Client: A tryptophan sits on a strand of the site, with a leucine beside it and a short acidic helix nearby. The target is a YopX protein domain-containing protein from Bacillaceae, possibly a single domain of it.

Target sequence: MVSNEFYAWDEELNKMYNGDEIEERDDLDAWLSYGTLAIYRIDEGEYTQLDPLKVIYKDTKHKSWLVEGDVLTSNRYPYQDEGKYNYHGVVEWDEEYGAFVLVKCCVDKDKAGISDGMADLLGELDLTEFEVLGNSFENPALLKSEGTINER

The starting minibinder, 76 residues: SHPLREAMESLLESVEGQDEEIRSLARELVSSIRAGASFEELRRIFDRLGAVLSSRRKFSIAYVLSQLWAQVLANR

Modelled complex:
Amino acid sequence: MVSNEFYAWDEELNKMYNGDEIEERDDLDAWLSYGTLAIYRIDEGEYTQLDPLKVIYKDTKHKSWLVEGDVLTSNRYPYQDEGKYNYHGVVEWDEEYGAFVLVKCCVDKDKAGISDGMADLLGELDLTEFEVLGNSFENPALLKSEGTINER
Amino acid sequence: SHPLREAMESLLESVEGQDEEIRSLARELVSSIRAGASFEELRRIFDRLGAVLSSRRKFSIAYVLSQLWAQVLANR
Repeated sequence: MVSNEFYAWDEELNKMYNGDEIEERDDLDAWLSYGTLAIYRIDEGEYTQLDPLKVIYKDTKHKSWLVEGDVLTSNRYPYQDEGKYNYHGVVEWDEEYGAFVLVKCCVDKDKAGISDGMADLLGELDLTEFEVLGNSFENPALLKSEGTINER
Repeated sequence: SHPLREAMESLLESVEGQDEEIRSLARELVSSIRAGASFEELRRIFDRLGAVLSSRRKFSIAYVLSQLWAQVLANR
């Protein structure tokens, strides 16, 4: 599925930009180079390349799209199970499948079960009961419970 | 259902609100792909459209164009 929307992550400033901001702001620019859209932030003539993030049209509880890196959960097994498990799903591109997947991440690694690290094809999931909690770029704490958050 | 066809349709949809120069270049690219034009001919149209989109800061459309180009390369 092809989307006309995109986001860019600025790793240096820890800031997310959407396509409208990139088109409107004088300090953001983009160039179509060899078939790829390269996105930049400009500081006094100096260019910093940003990380593009894909948008996927998929219905969830509160919105009809996901962005690469989005973190989701629901009230159903294996995400929530009356205090036994606490899993979040992360939207990622899987190179082996050639598709987007939802990767199950147990928030409490001391209680991680067999599902921790397992991925489901995003296109095969019904996510209408899932909530988006944030994303792995702006909210790395959603994926870690014991100080393994290197992104701060 | 076919990734190339979907990408062509997405490009045509993305340019609907644009001026005639952008719309005609997008239609020319899509029709040339459907007609089996040479890679060099497709590249020429792609470069012209890409340059116009970039100069006018139409980056959402340029993004869609880049995804179509990836499909053209994959079917080469």

How do they meet?

Consultant: All structures here are modeled, so every effect on binding is a prediction, not a measurement. The binder uses mainly its third and fourth helices and the loop between them. Its S54 rests on that tryptophan, target W31, while its F46 lies against target L32 and G35. Binder R57, F59 and S60 gather around target E23 in the acidic helix, and binder Y63 meets target F6 and L37.

Client: With that as the working design, should A7P count as a predicted gain in binding?

Consultant: No, it is predicted to be neutral. Position 7, in the first helix, only grazes target V2 as either alanine or proline. Elsewhere, binder Q67 loses its hydrogen bond to the backbone of target S3, at no evident cost. The working design stays.

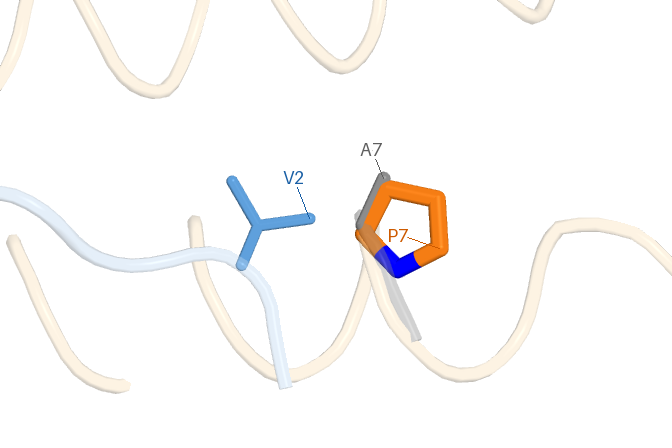
A7P beside target V2, with the old binder laid onto the new pose; in close-ups the old side chain is gray, the new one orange and target residues blue. The close-ups each come from a single predicted structure, whose polar contacts are dashed; the text follows the consensus of the predictions, so the two can differ.

Client: Would you expect E6Q+F59I to make a stronger or weaker binder?

Consultant: Much weaker, with no reliable pose predicted. Binder E6 hardly reaches target M1, but F59, in the fourth helix, nestles among target F6, I22, E23, D29 and A30. Isoleucine may fill that space poorly compared with a flat ring, though the two changes aren't separated.

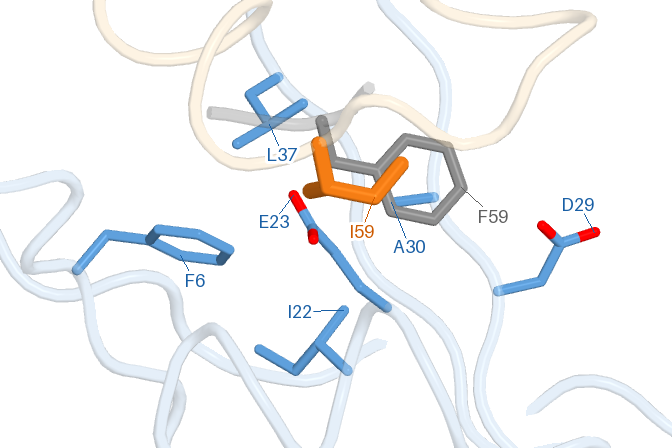
F59I with target F6, I22, E23, D29, A30 and L37.

Client: Is the G50P mutant predicted to bind worse?

Consultant: Yes, far worse, and its placement becomes uncertain. G50 only brushes target L32, so lost contact explains little. Proline inside the third helix probably distorts the backbone that positions binder F46.

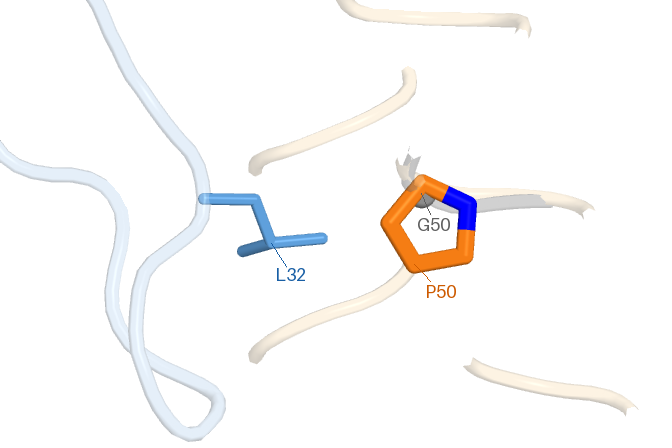
G50P near target L32, laid onto the earlier pose.

Client: Would F46H+Y63F be a step backward?

Consultant: Yes, predicted binding worsens sharply, leaving no convincing complex. Histidine brings polarity to the nonpolar contact with target L32 and G35, while phenylalanine removes the hydroxyl from the ring lying on target F6 and L37. Either could be responsible.

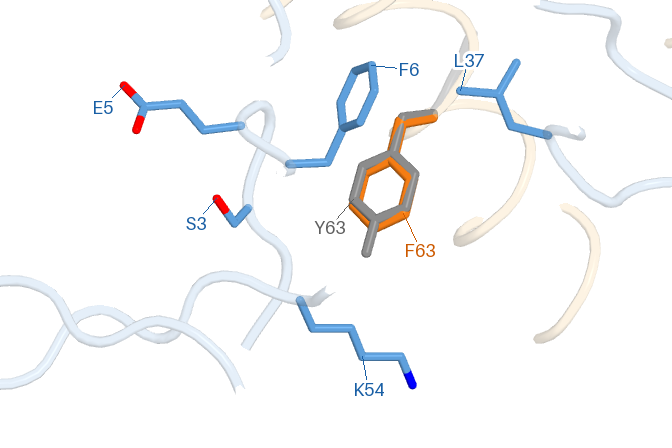
Y63F with target E5, F6, L37 and K54, laid onto the earlier pose.

Client: Suppose I61V+L73R were introduced. What would happen to binding?

Consultant: It is predicted to improve. Both positions are in the fourth helix, and neither originally has a lasting target contact. V61 still has none, and R73 just skims target Y34. Elsewhere, binder S60 and V64 now lean on target E5, while S10 leaves target V2, V64 leaves target N4, and S60 loses a hydrogen bond to target E23 but keeps its backbone one. A small resettling may be at work, but the contacts don't clearly explain the gain or credit either change. This becomes the working design.

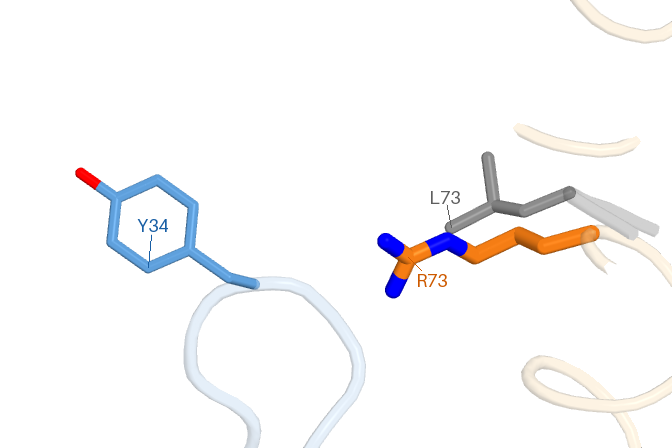
L73R near target Y34.

Client: Does S54M+V64A qualify as a gain of binding?

Consultant: No, computed binding is about level. In the third helix, methionine extends the serine's contact with target W31 to A30, L32 and L37, a nonpolar patch that should suit it. But shortening binder V64 gives up its contact with target E5. The effects may cancel, or both may be small. Neither change is kept.

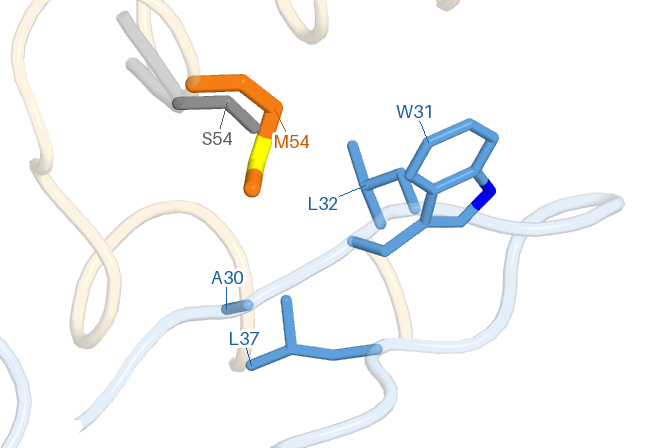
S54M with target A30, W31, L32 and L37.

Client: With R57K+S66A, would you call the result stronger or weaker?

Consultant: Far weaker in the prediction, with no dependable pose. From its loop, binder R57 hydrogen-bonds to the backbone of target I22, E23, R25 and L28 and forms a salt bridge with D29. Binder S66, in the fourth helix, rests against target T36. Lysine alters that network and alanine removes a hydroxyl, so this mutant can't apportion the loss.

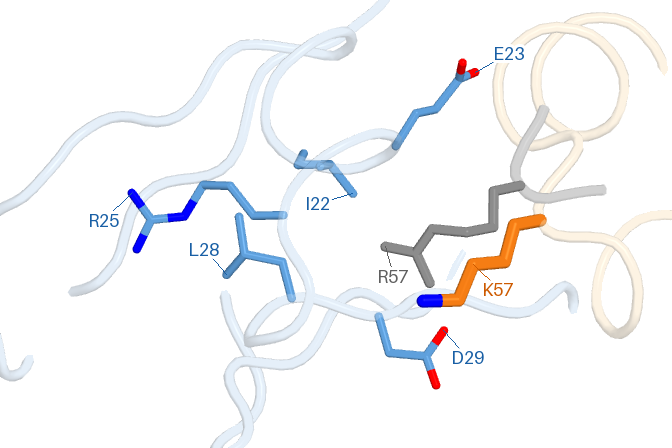
R57K with target I22, E23, R25, L28 and D29.

Client: Is F46Q expected to bind the target worse?

Consultant: Yes, much worse, and no clear binding mode emerges. This change isolates the ring on target L32 and G35. Glycine has no side chain, leaving a flat surface that phenylalanine can cover and a flexible, polar glutamine presumably cannot. The earlier histidine mutant is consistent with that.

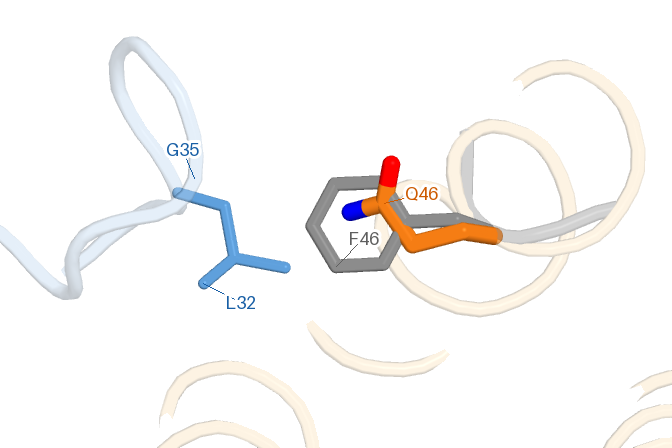
F46Q with target L32 and G35, laid onto the earlier pose.

Client: Would S66M set the binder back?

Consultant: Yes, a long way: the prediction no longer settles on a complex. Serine fits against target T36, and I infer that there is too little room for a long methionine.

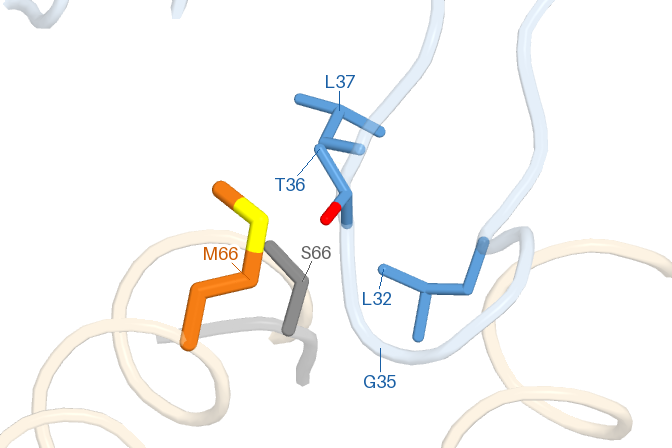
S66M with target L32, G35, T36 and L37, laid onto the earlier pose.

Client: Suppose S60L goes in. What happens?

Consultant: Predicted binding weakens greatly, with no trustworthy pose. Binder S60, early in the fourth helix, touches target E5 and makes a backbone hydrogen bond to E23. Leucine would put a branched hydrocarbon among acidic groups with no way to hydrogen-bond to them, a plausible mismatch.

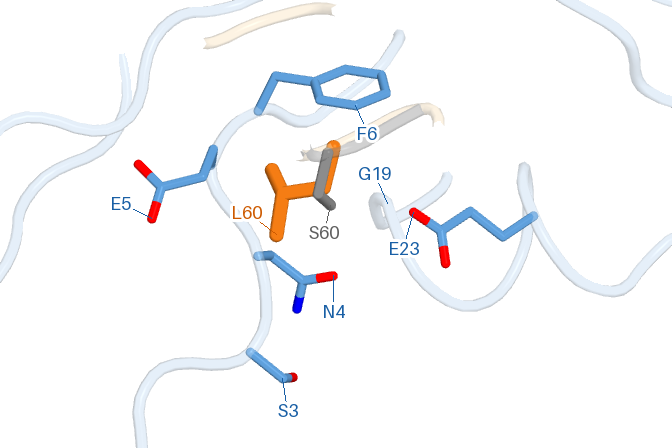
S60L with target E5, F6, G19 and E23, laid onto the earlier pose.

Client: Should Y63R be considered a gain-of-binding mutant?

Consultant: No, it is predicted to lose heavily, and its position is unresolved. In the working design, binder Y63 lies against target E5, F6, L37 and K54. Arginine might pair with E5, but it gives up the aromatic ring on F6 and L37 and brings positive charge toward K54.

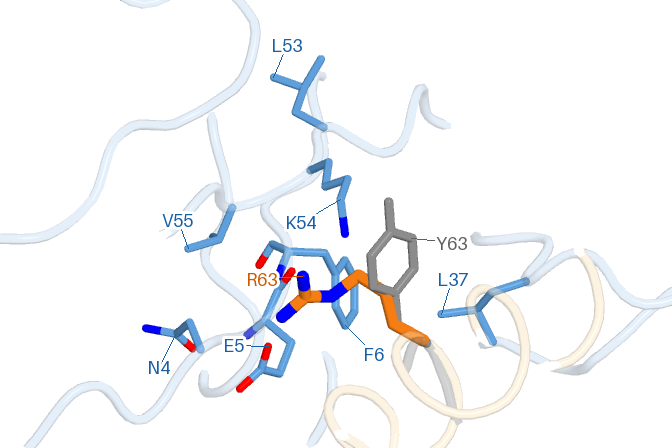
Y63R with target E5, F6, L37 and K54, laid onto the earlier pose.

Client: Does F59M+R73Q come out stronger or weaker?

Consultant: Much weaker, by prediction, with no firm pose. Binder R73 has only a glancing contact with target Y34, so I suspect the loss of the F59 ring from target F6, I22 and A30. Methionine is nonpolar but lacks its rigid face. Still, R73 arrived with an improvement, so its removal may matter too.

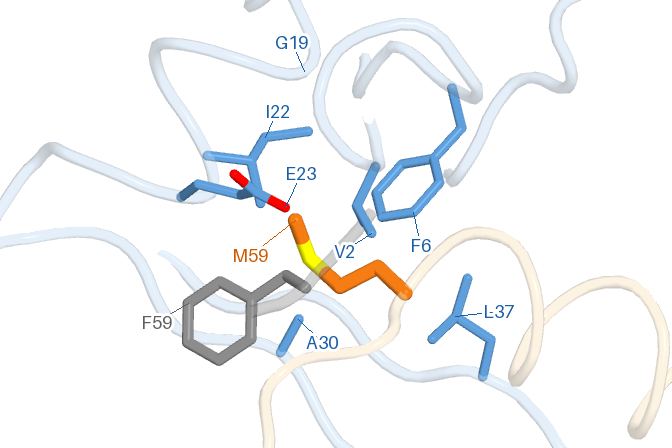
F59M with target F6, G19, I22, E23, A30 and L37.

Client: Is S66T going to bind worse?

Consultant: Yes, far worse in the model, which cannot place it reliably. Threonine keeps the hydroxyl that serine carries beside target T36 and adds just a methyl group. Together with the methionine result, that suggests a very tight fit.

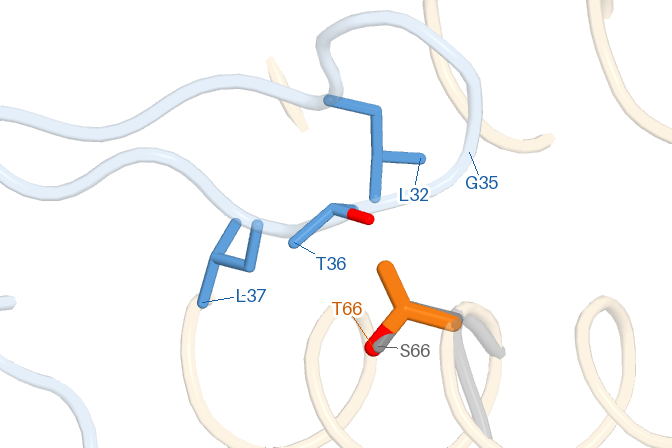
S66T with target L32, G35, T36 and L37, laid onto the earlier pose.

Client: Would R57K by itself be a step backward?

Consultant: Yes, predicted binding falls steeply, again without a credible pose. Lysine retains the charge for target D29, but its single amino group probably cannot span the backbone of I22, E23, R25 and L28 as arginine's broad guanidinium does. This change could account for the R57K+S66A result, so the effect of S66A remains unknown.

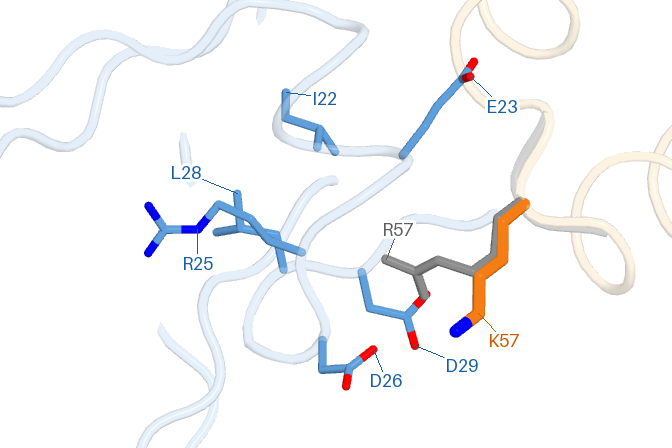
R57K with target I22, E23, R25, L28 and D29, laid onto the earlier pose.

Client: And if Y63W+V64L were introduced?

Consultant: Binding is expected to weaken severely, with no well-defined complex. Both side chains grow, where tyrosine already fits among target E5, F6, L37 and K54 and valine touches E5. Crowding is plausible, but could come from either.

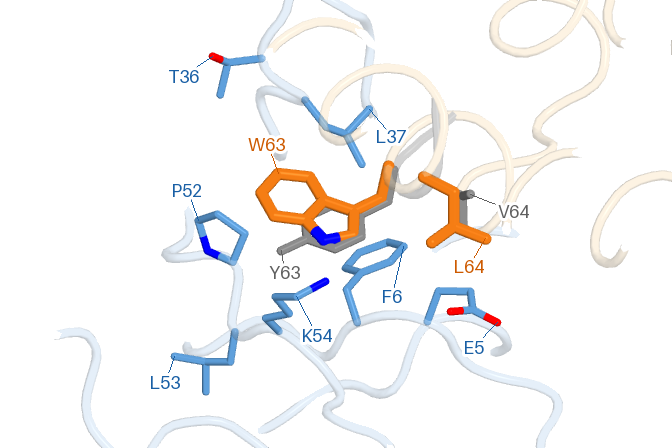
Y63W+V64L with target E5, F6, L37, P52 and K54, laid onto the earlier pose.

Client: Would K58Y+Q67Y count as a gain?

Consultant: No, a large predicted loss, with the pose left in doubt. Binder K58, in the loop, is only fleetingly near target E23, as is Q67, in the fourth helix, near target K54. Such light contacts don't explain the result. Bulky rings may not fit, or the charge near the acidic helix may be missed.

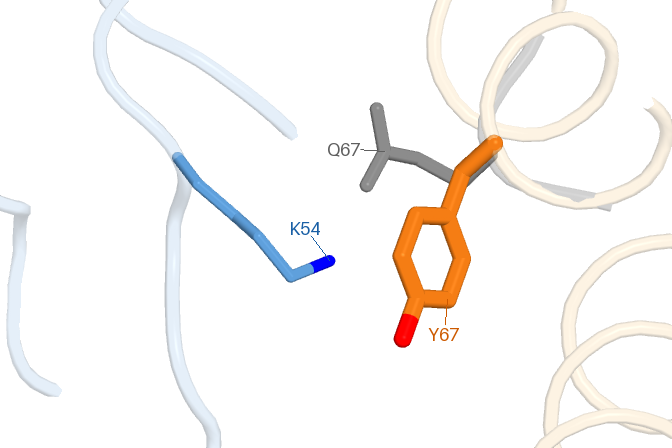
Q67Y near target K54, laid onto the earlier pose.

Client: If S60Q were made, would you call it stronger or weaker?

Consultant: Much stronger, as modeled. Glutamine keeps the serine's contact with target E5 and backbone hydrogen bond to E23. It adds hydrogen bonds to the backbone of E5 and to D20, and now also lies against F6, G19 and E23. Given the leucine result, the position seems to reward reach combined with a polar tip, here linking the target's early loop to its acidic helix. S60Q joins the working design.

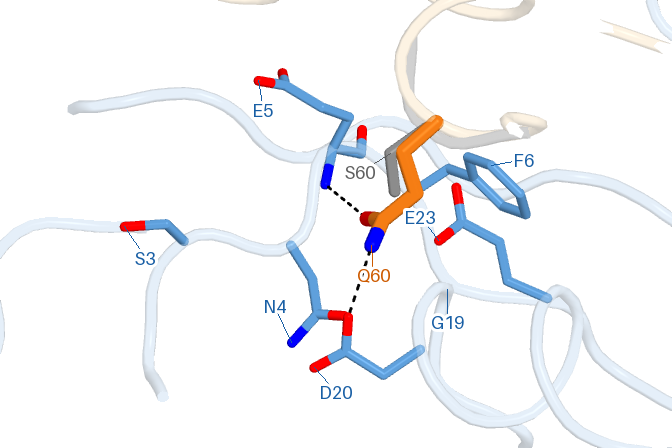
S60Q with target E5, F6, G19, D20 and E23.

Client: Is the Y63I mutant predicted to bind worse?

Consultant: Yes, far worse, although it still has a modeled pose. Isoleucine stays on target F6 and L37 and picks up L32, but loses E5 and K54. Nonpolar contact alone apparently cannot replace tyrosine's length and flat ring, so Y63 stays.

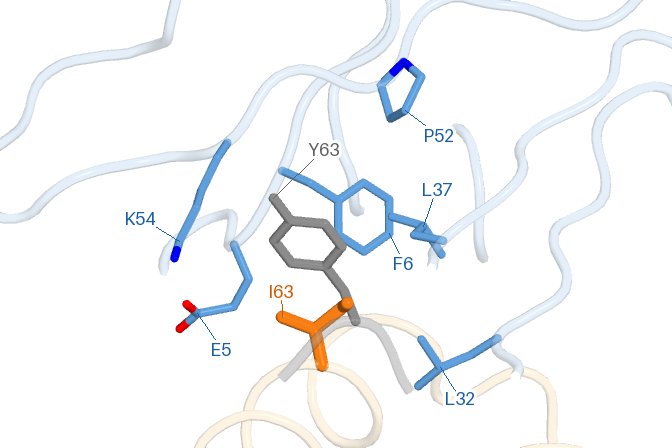
Y63I with target E5, F6, L32, L37, P52 and K54.

Client: Which design is best overall?

Consultant: The one carrying S60Q+I61V+L73R, which is predicted to bind far better than the start and has a confidently modeled interface.

Final sequence: SHPLREAMESLLESVEGQDEEIRSLARELVSSIRAGASFEELRRIFDRLGAVLSSRRKFQVAYVLSQLWAQVRANR

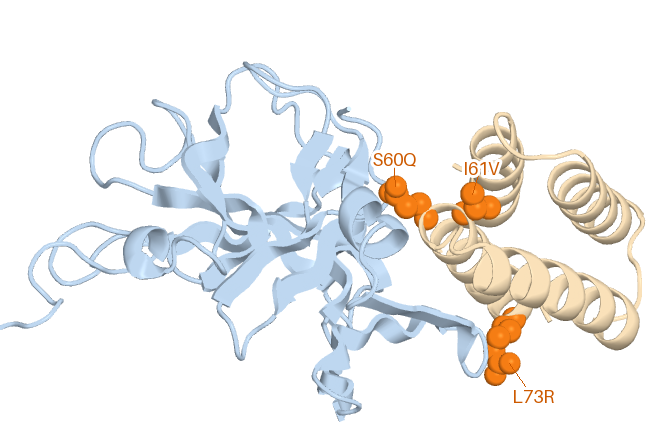
The whole final complex, with the target pale blue, the binder pale orange and the side chains that differ from the start as orange spheres.

Client: So what does this target want from a binder?

Consultant: The predictions favor a polar grip on its acidic helix, backed by aromatic rings on the neighboring strands. The grip comes from binder R57, bonding to the target backbone and D29, and Q60, bridging target E5 and D20. The rings are binder F46 on target L32 and G35, Y63 across E5, F6, L37 and K54, and F59 among F6, I22 and A30, though F59 is never changed alone. V64 adds a contact with target E5, and V61 and R73 are favored as a pair for unclear reasons.

The predictions argue against lysine at binder position 57, leucine at 60, glutamine at 46, arginine or isoleucine at 63, and proline at 50. They also favor keeping position 66 as small as serine beside target T36.